# Substitutions at a nanobody interface with a DUF6922 protein

The target is a DUF6922 domain-containing protein from Myroides marinus: MNITSLNLAEMPRVFFWDVDIESLDLKRDYFFIISRILSFTTVEFLCNNIDIIRTQFDMQIIQQVLENTSEIISEDIYKLMSETYDIPNYSHCVNIPV

The starting nanobody, numbered sequentially rather than by an antibody scheme, is: QVQLVESGGGLVQPGGRLRLSCAASGFTGRILLMQWYRQSPGTERELVAAINVQSGRTDYGDSVKGRFTISRDNAKTTVYLEMNSLKPEDTATYYCSALDEEDEYWGRGTQVTVSS

Predicted starting complex, target first:
Amino acid sequence: MNITSLNLAEMPRVFFWDVDIESLDLKRDYFFIISRILSFTTVEFLCNNIDIIRTQFDMQIIQQVLENTSEIISEDIYKLMSETYDIPNYSHCVNIPV
Amino acid sequence: QVQLVESGGGLVQPGGRLRLSCAASGFTGRILLMQWYRQSPGTERELVAAINVQSGRTDYGDSVKGRFTISRDNAKTTVYLEMNSLKPEDTATYYCSALDEEDEYWGRGTQVTVSS
């Protein structure tokens, strides 16, 4: 599988605005990385890159982040992830308006 | 023609207060993060504060926590920095920054001088 297609340096800087991207390790820091992608992303960006994300992180990892992240993730992103990966539609934030 | 225009800088006594403003215009994409940085002569630019435009989450540099507050006007594309209990070491040029998905934009800066 083409794992090298997920390159943190090519992602929008805003996702990782407060850290040195070269200090991040995908295996060690996956929870933070996924949380930031999901928190800042748009539906358009996510749809264009979802296959790359799936090849890097399996569904159990993505589901764990969705269930446990302290970041606010929009309803549209939860819906996209649920429909694509058959993940239960679950929000840690009480009724965020669309 | 993206523009970020800072205002509100000036000379203030130690222990004083200032409020900086940053007006954003000309953006065609969605602004996702707005920030304040500062730089003193001979030093590197340092993060002061940031606000996630979608969630409202704020983050601060260690040296200003508890004294400075970043906020945003929901009706306008303006971000503020409320600076309290100012110290001489807060003397710097303060820069506004905005990040969208593609790019990072910077203002020209506003000078804050804290001196007796």
């Amino acid at each position: 599988m083409n794992i090298t297609s997920l390159n943190l340096a090519e992602m929008p800087r805003v996702f990782f605005w407060d850290v040195d991207i070269e200090s991040l390790d995908l295996k060690r820091d996956y929870f933070f990385i996924i949380s930031r992608i999901l928190s800042f992303t748009t539906v358009e960006f996510l749809c264009n890159n979802i296959d790359i994300i799936r090849t890097q992180f399996d569904m159990q990892i993505i589901q764990q982040v969705l269930e446990n992240t302290s970041e606010i993730i929009s309803e549209d992103i939860y819906k996209l992830m649920s429909e694509t990966y058959d993940i239960p539609n679950y929000s840690h934030c009480v009724n965020i308006p669309v | 023609q993206v523009q970020l225009v800072e205002s509100g800088g000036g000379l203030v006594q130690p222990g004083g207060r200032l409020r900086l403003s940053c007006a954003a215009s000309g953006f065609t994409g969605r602004i996702l993060l707005m920030q304040w940085y500062r730089q003193s002569p001979g030093t590197e630019r340092e993060l002061v504060a940031a606000i996630n435009v979608q969630s409202g989450r704020t983050d601060y540099g260690d040296s200003v926590k508890g004294r400075f507050t970043i906020s945003r006007d929901n009706a306008k594309t303006t971000v503020y920095l409320e600076m309290n209990s100012l110290k001489p070491e807060d003397t710097a040029t303060y820069y506004c920054s905005a990040l969208d998905e593609e790019d990072e934009y910077w203002g020209r800066g506003t000078q804050v001088t804290v001196s007796s």

Every structure and outcome here comes from computational prediction, not from measurement.

## The loops around target V14 and I72

The first variant, L33W, replaces a CDR1 leucine that rests against target V14, W17 and F40. The substitution is predicted to weaken binding. No reliable bound structure emerges, perhaps because an indole ring is too large for the space among these hydrophobic residues.

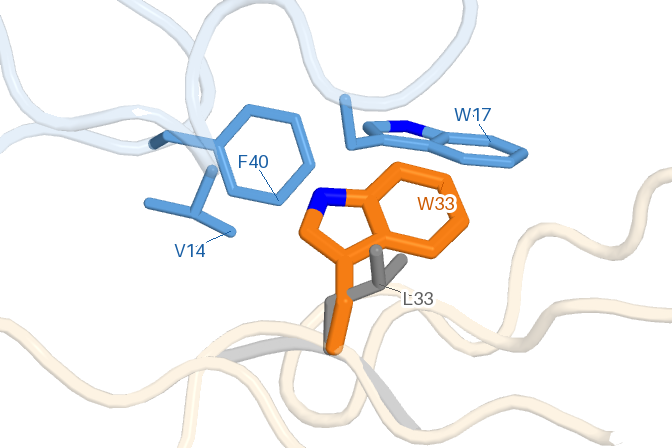
L33W is overlaid on the earlier pose beside target V14, W17 and F40, with the old side chain gray, the new one orange and the target blue. The close-ups each come from a single predicted structure, whose polar contacts are dashed; the text counts only contacts that most of the models share.

S55D+R57Q alters CDR2, where S55 touches target I72 and R57 forms a salt bridge with target E71. With this pair in the binder, predicted affinity falls. The binding mode becomes uncertain. Removing a positive charge and adding a negative one near target E71 could both contribute.

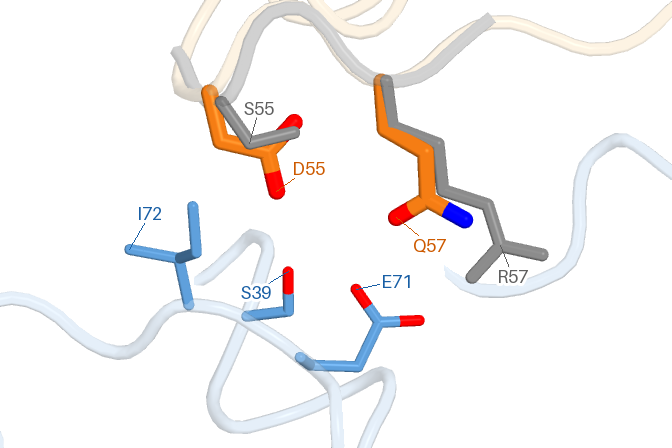
S55D+R57Q is overlaid on the earlier pose near target S39, E71 and I72.

D100F replaces a CDR3 aspartate that only grazes target V14. This binder is a weaker predicted hit than the parent sequence, still the starting design. It cannot be placed with confidence, a result that so marginal a contact does not explain.

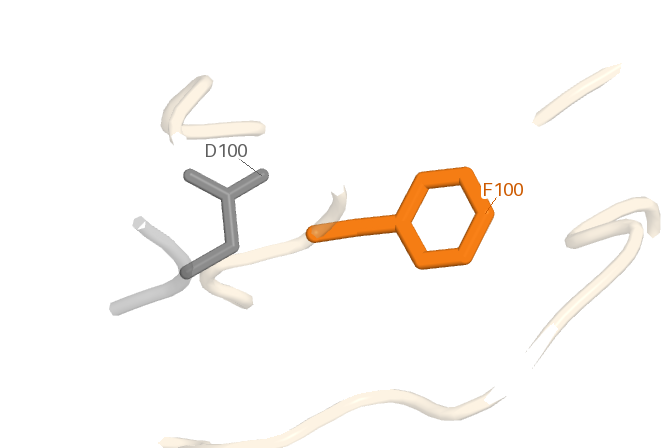
D100F is shown with no target residue near enough to draw.

L99M changes the neighbouring leucine, which lies against target V14. Predicted recognition of the target improves. Methionine keeps that contact and adds target R13 and W17, probably because its longer, flexible chain reaches further across the surface. This variant becomes the parent sequence.

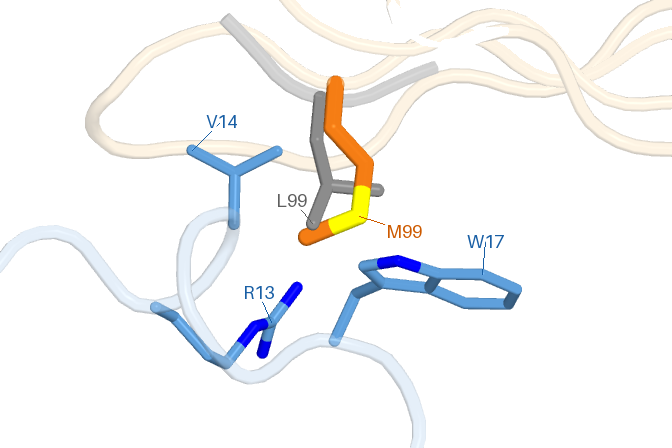
L99M is shown with target R13, V14 and W17.

L32Y+E104D changes a CDR1 leucine now touching target V14 and F40, and a CDR3 glutamate paired with target R13. The modelled bond with the target is stronger than in the parent sequence. Y32 adds target F15, and D104 keeps the salt bridge. Elsewhere, binder S55 gains a hydrogen bond to target S39, and binder E101 makes backbone-to-backbone hydrogen bonds with target R13 and V14. Broader packing or better-seated loops may be responsible. Both substitutions are carried forward.

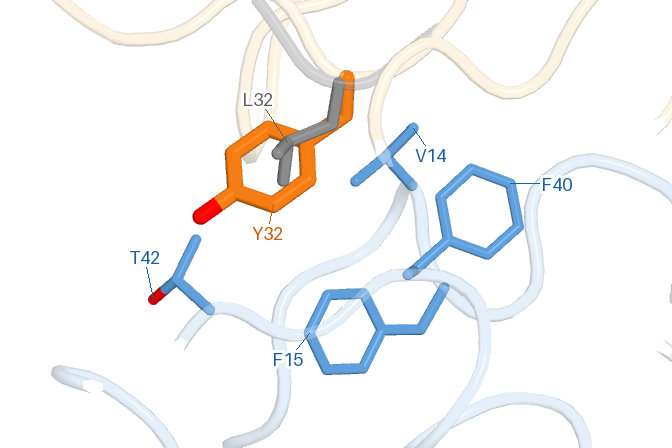
L32Y is shown with target V14, F15, F40 and T42.

## CDR2 beside target S39 and E71

In the parent sequence, N52 hydrogen-bonds to the side chain and backbone of target S39 and touches target F40, while R57 lies along target E71 and I72. N52Q+R57K is predicted to weaken binding. K57 preserves the salt bridge and packing, but Q52 lacks the backbone bond. Binder S55 also loses target S39, and binder L33 loses target V14. Even conservative substitutions can apparently disturb the fit.

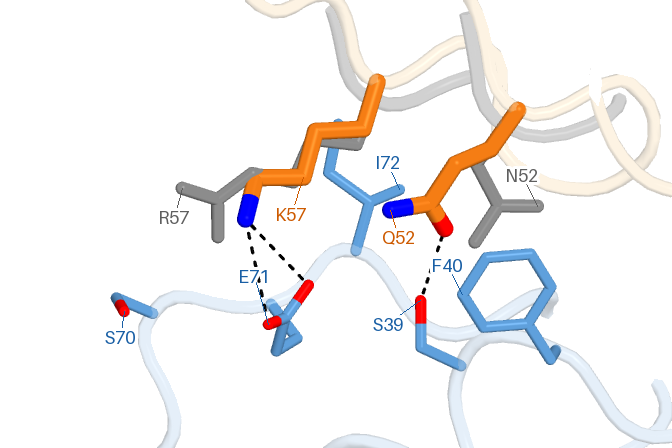
N52Q+R57K is shown with target S39, F40, E71 and I72.

S55Y replaces the small residue that bonds to target S39 and touches target I72. With tyrosine here, predicted affinity falls sharply. The ring contacts target S39, I72 and S74 and hydrogen-bonds to the backbone of target T41. However, binder N52 loses a bond to target S39, and binder Y32 and L33 lose target F15 and V14, respectively. The ring seems to gain its contacts by displacing others.

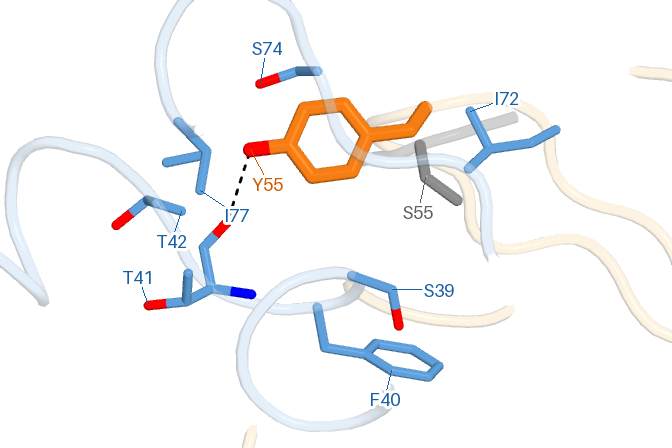
S55Y is shown with target S39, T41, I72 and S74.

S55N+G56L changes the same serine and an adjacent glycine that brushes target I72. The result is a weaker predicted hit than the parent sequence. N55 retains the serine's contacts and adds bonds to the backbone of target S39 and I72, while L56 finds no lasting partner. These contacts do not explain the decline, although losing glycine could strain the loop.

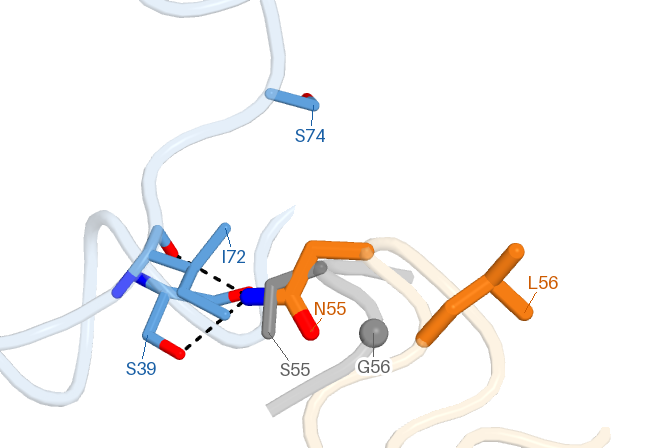
S55N+G56L is shown with target S39, I72 and S74.

## CDR1 and CDR2 along target F40

L33F+G56S replaces the leucine among target V14, W17 and F40, along with the glycine near target I72. Predicted recognition is far poorer than in the parent sequence, and no dependable complex forms in the model. Crowding by an aromatic ring would agree with L33W, but the glycine substitution may also matter.

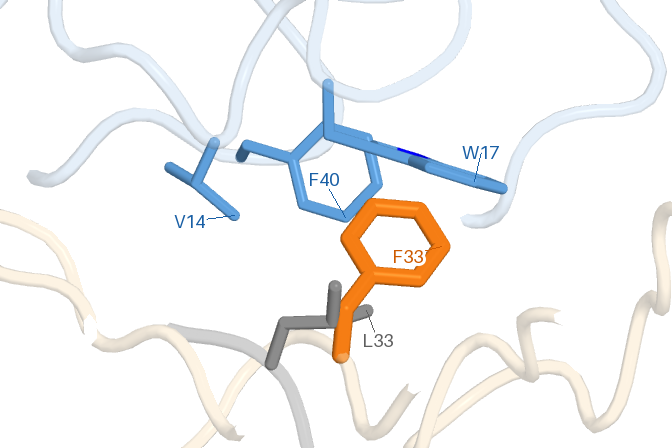
L33F is shown with target V14, W17 and F40.

L33I+S55D changes that leucine to its isomer and puts aspartate in place of the serine touching target S39 and I72. The modelled bond is much weaker than in the parent sequence. The binder's placement is again uncertain, as in the earlier variant containing D55. A carboxylate may be unwelcome here, or isoleucine's branching may fit poorly.

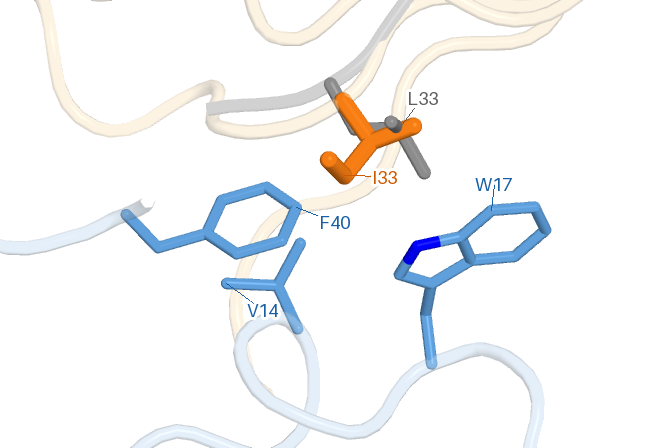
L33I is overlaid on the earlier pose beside target V14, W17 and F40.

Y32A+N52P removes the ring spanning target V14, F15 and F40 and the amide bonded to target S39. The pair is predicted to weaken binding. A32 reaches only target V14, and P52, which cannot donate a hydrogen bond, keeps only target F40. Binder R30 gains a bond to the backbone of target F40, but binder D59 approaches the like-charged target D18. Lost packing and lost bonds to target S39 probably outweigh the gain.

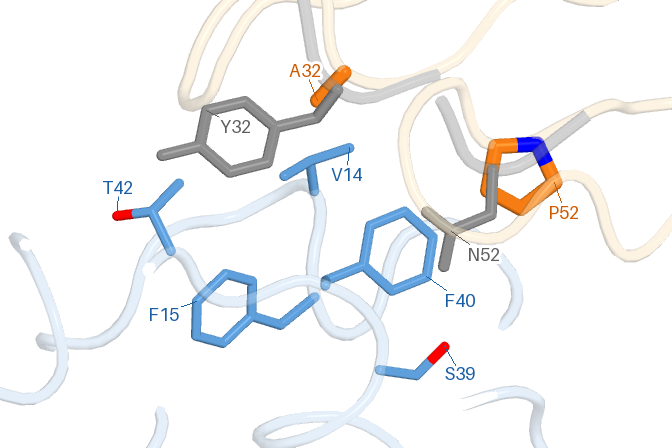
Y32A+N52P is shown with target V14, F15, S39 and F40.

Y32M+L33I+S55F+R57S changes both CDR1 residues on the hydrophobic patch and the CDR2 residues facing target S39, E71 and I72. With all four in the binder, predicted affinity falls. The binder shifts: M32 misses target F15, F55 touches only target I72, and S57 makes no persistent contact. Binder N52 loses its bonds to target S39. I33 keeps all of leucine's partners, so isoleucine can occupy this site, and the lost polar contacts are a plausible cause.

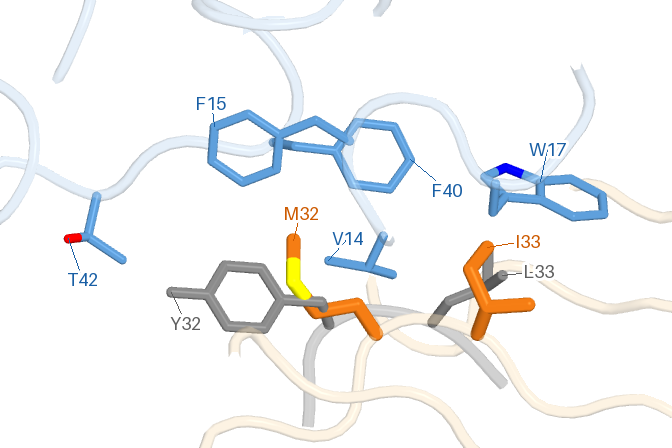
Y32M+L33I is shown with target V14, F15, W17 and F40.

S55L alone replaces the serine beside target S39 and I72. This binder is a weaker predicted hit than the parent sequence. Leucine touches target I72 and S74 but has no hydroxyl for target S39. Binder Y32 loses target F15, and binder L33 loses target V14 and F40, suggesting that in this background the added bulk unseats CDR1.

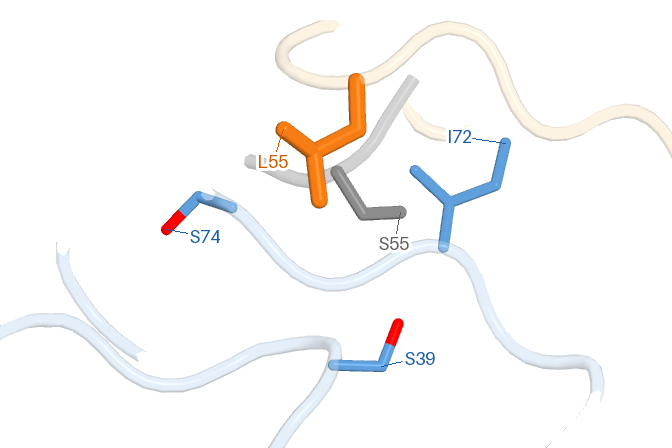
S55L is shown with target S39, I72 and S74.

## CDR3 and its neighbouring loops

G29S+E101L changes a CDR1 glycine with no stable target contact and a CDR3 glutamate that touches target P12 and bonds through its backbone to target R13 and V14. Predicted recognition improves over the parent sequence. L101 keeps these interactions and adds target M1, although binder E102 loses a bond to the backbone of target R13. S29 stays clear of the target. Leucine probably suits the nonpolar surroundings better than a charge does, but an indirect effect of serine remains possible. Both substitutions enter the parent sequence.

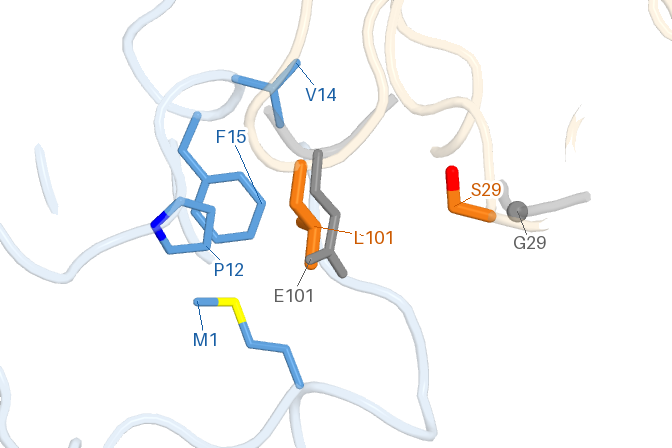
G29S+E101L is shown with target M1, P12, V14 and F15.

S55L+R57K replaces a serine now touching only target I72 and the arginine paired with target E71. The modelled bond is far weaker than in the parent sequence. L55 adds target S74, but K57 retains only target I72 and, unlike the earlier lysine, forms no salt bridge. Binder R30, Y32 and L33 also shed contacts. Losing the charge pair may compound a poorer CDR1 fit.

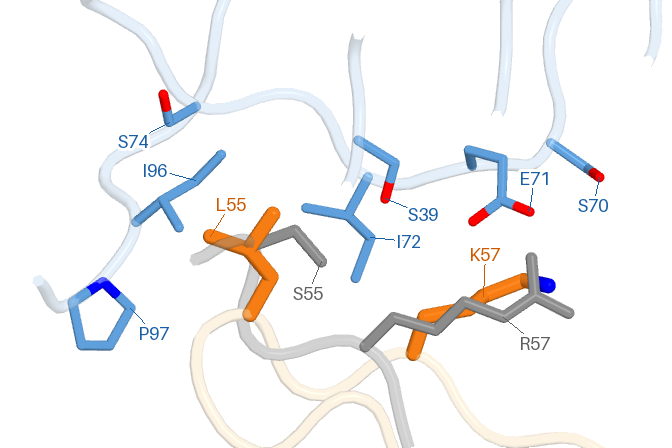
S55L+R57K is shown with target E71, I72 and S74.

L33K+N52D+R57Y+D103N alters the leucine on the hydrophobic patch, the partners of target S39 and E71, and an aspartate at the fringe of target R13. Together they are predicted to weaken binding greatly. No credible complex results. Burying a lysine, removing a hydrogen-bond donor and giving up the salt bridge are all possible causes.

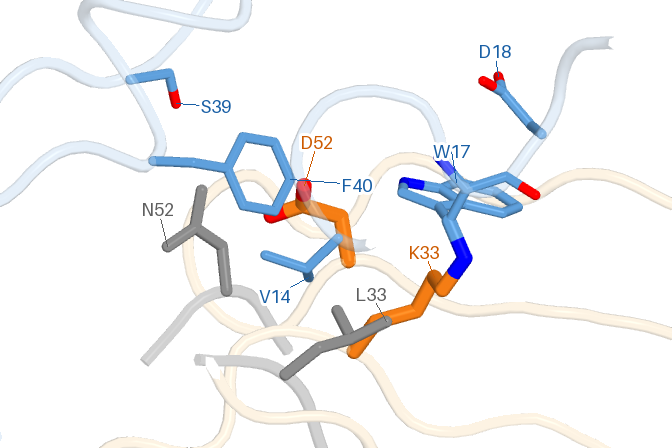
L33K+N52D is shown with target V14, W17, S39 and F40.

Y32L+N52Q+S55L+D100T changes the tyrosine now covering target V14, F15, F40 and T42, the asparagine bonded to target S39, the serine on target I72 and the aspartate skimming target V14. With this set in the binder, predicted affinity rises. L32 touches only target V14, while binder L101 takes up target F15 and T42. Q52 keeps both bonds to target S39, L55 adds target S74, and T100 remains peripheral. Binder R30, Q54 and R57 lose some packing.

All four substitutions are kept, although N52Q and S55L previously appeared in weaker predicted binders. Shrinking residue 32 may let L101 settle in and make CDR2 easier to accommodate, but no variant isolates this effect.

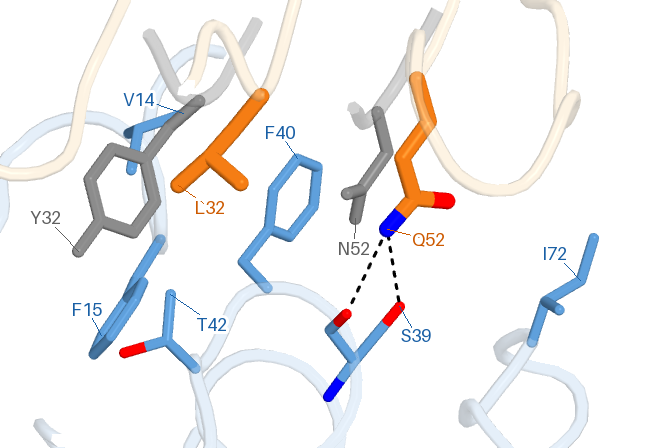
Y32L+N52Q is shown with target V14, F15, S39 and F40.

## What the target wants from a binder

The best design overall is G29S+N52Q+S55L+L99M+D100T+E101L+E104D, with position 32 back at leucine. Its interface is confidently modelled, and it is predicted to bind far better than the start: QVQLVESGGGLVQPGGRLRLSCAASGFTSRILLMQWYRQSPGTERELVAAIQVQLGRTDYGDSVKGRFTISRDNAKTTVYLEMNSLKPEDTATYYCSAMTLEDDYWGRGTQVTVSS

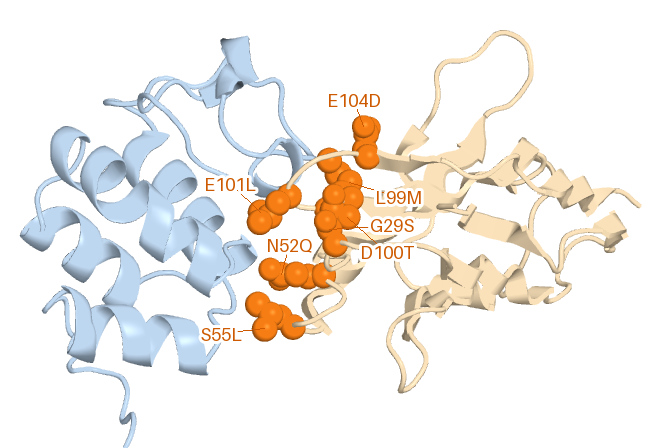
The final complex shows the target in pale blue, the binder in pale orange and side chains that differ from the start as orange spheres.

The predictions favor aliphatic side chains over the target's hydrophobic patch. Binder L33 sits among target V14, W17 and F40, supported by L32 on target V14 and by L47 and A50 on target W17. Methionine at binder position 99 spans target R13, V14 and W17, and leucine at 101 covers target P12, F15, T42 and F45.

In CDR2, they favor an amide at 52 that bonds to both the side chain and backbone of target S39. They also favor arginine at 57 for target E71, despite the nearby positive charge of target R36. Position 55 depends on context: serine is preferred to leucine alongside Y32, while leucine appears in the best combination.

The predictions discourage aromatic residues at binder positions 33 and 55 and phenylalanine at 100. Variants with lysine at 33, aspartate at 55, or any replacement of G56 or R57 also fare worse, though always alongside other substitutions. Above all, they disfavor new CDR2 contacts that come at the expense of CDR1 packing.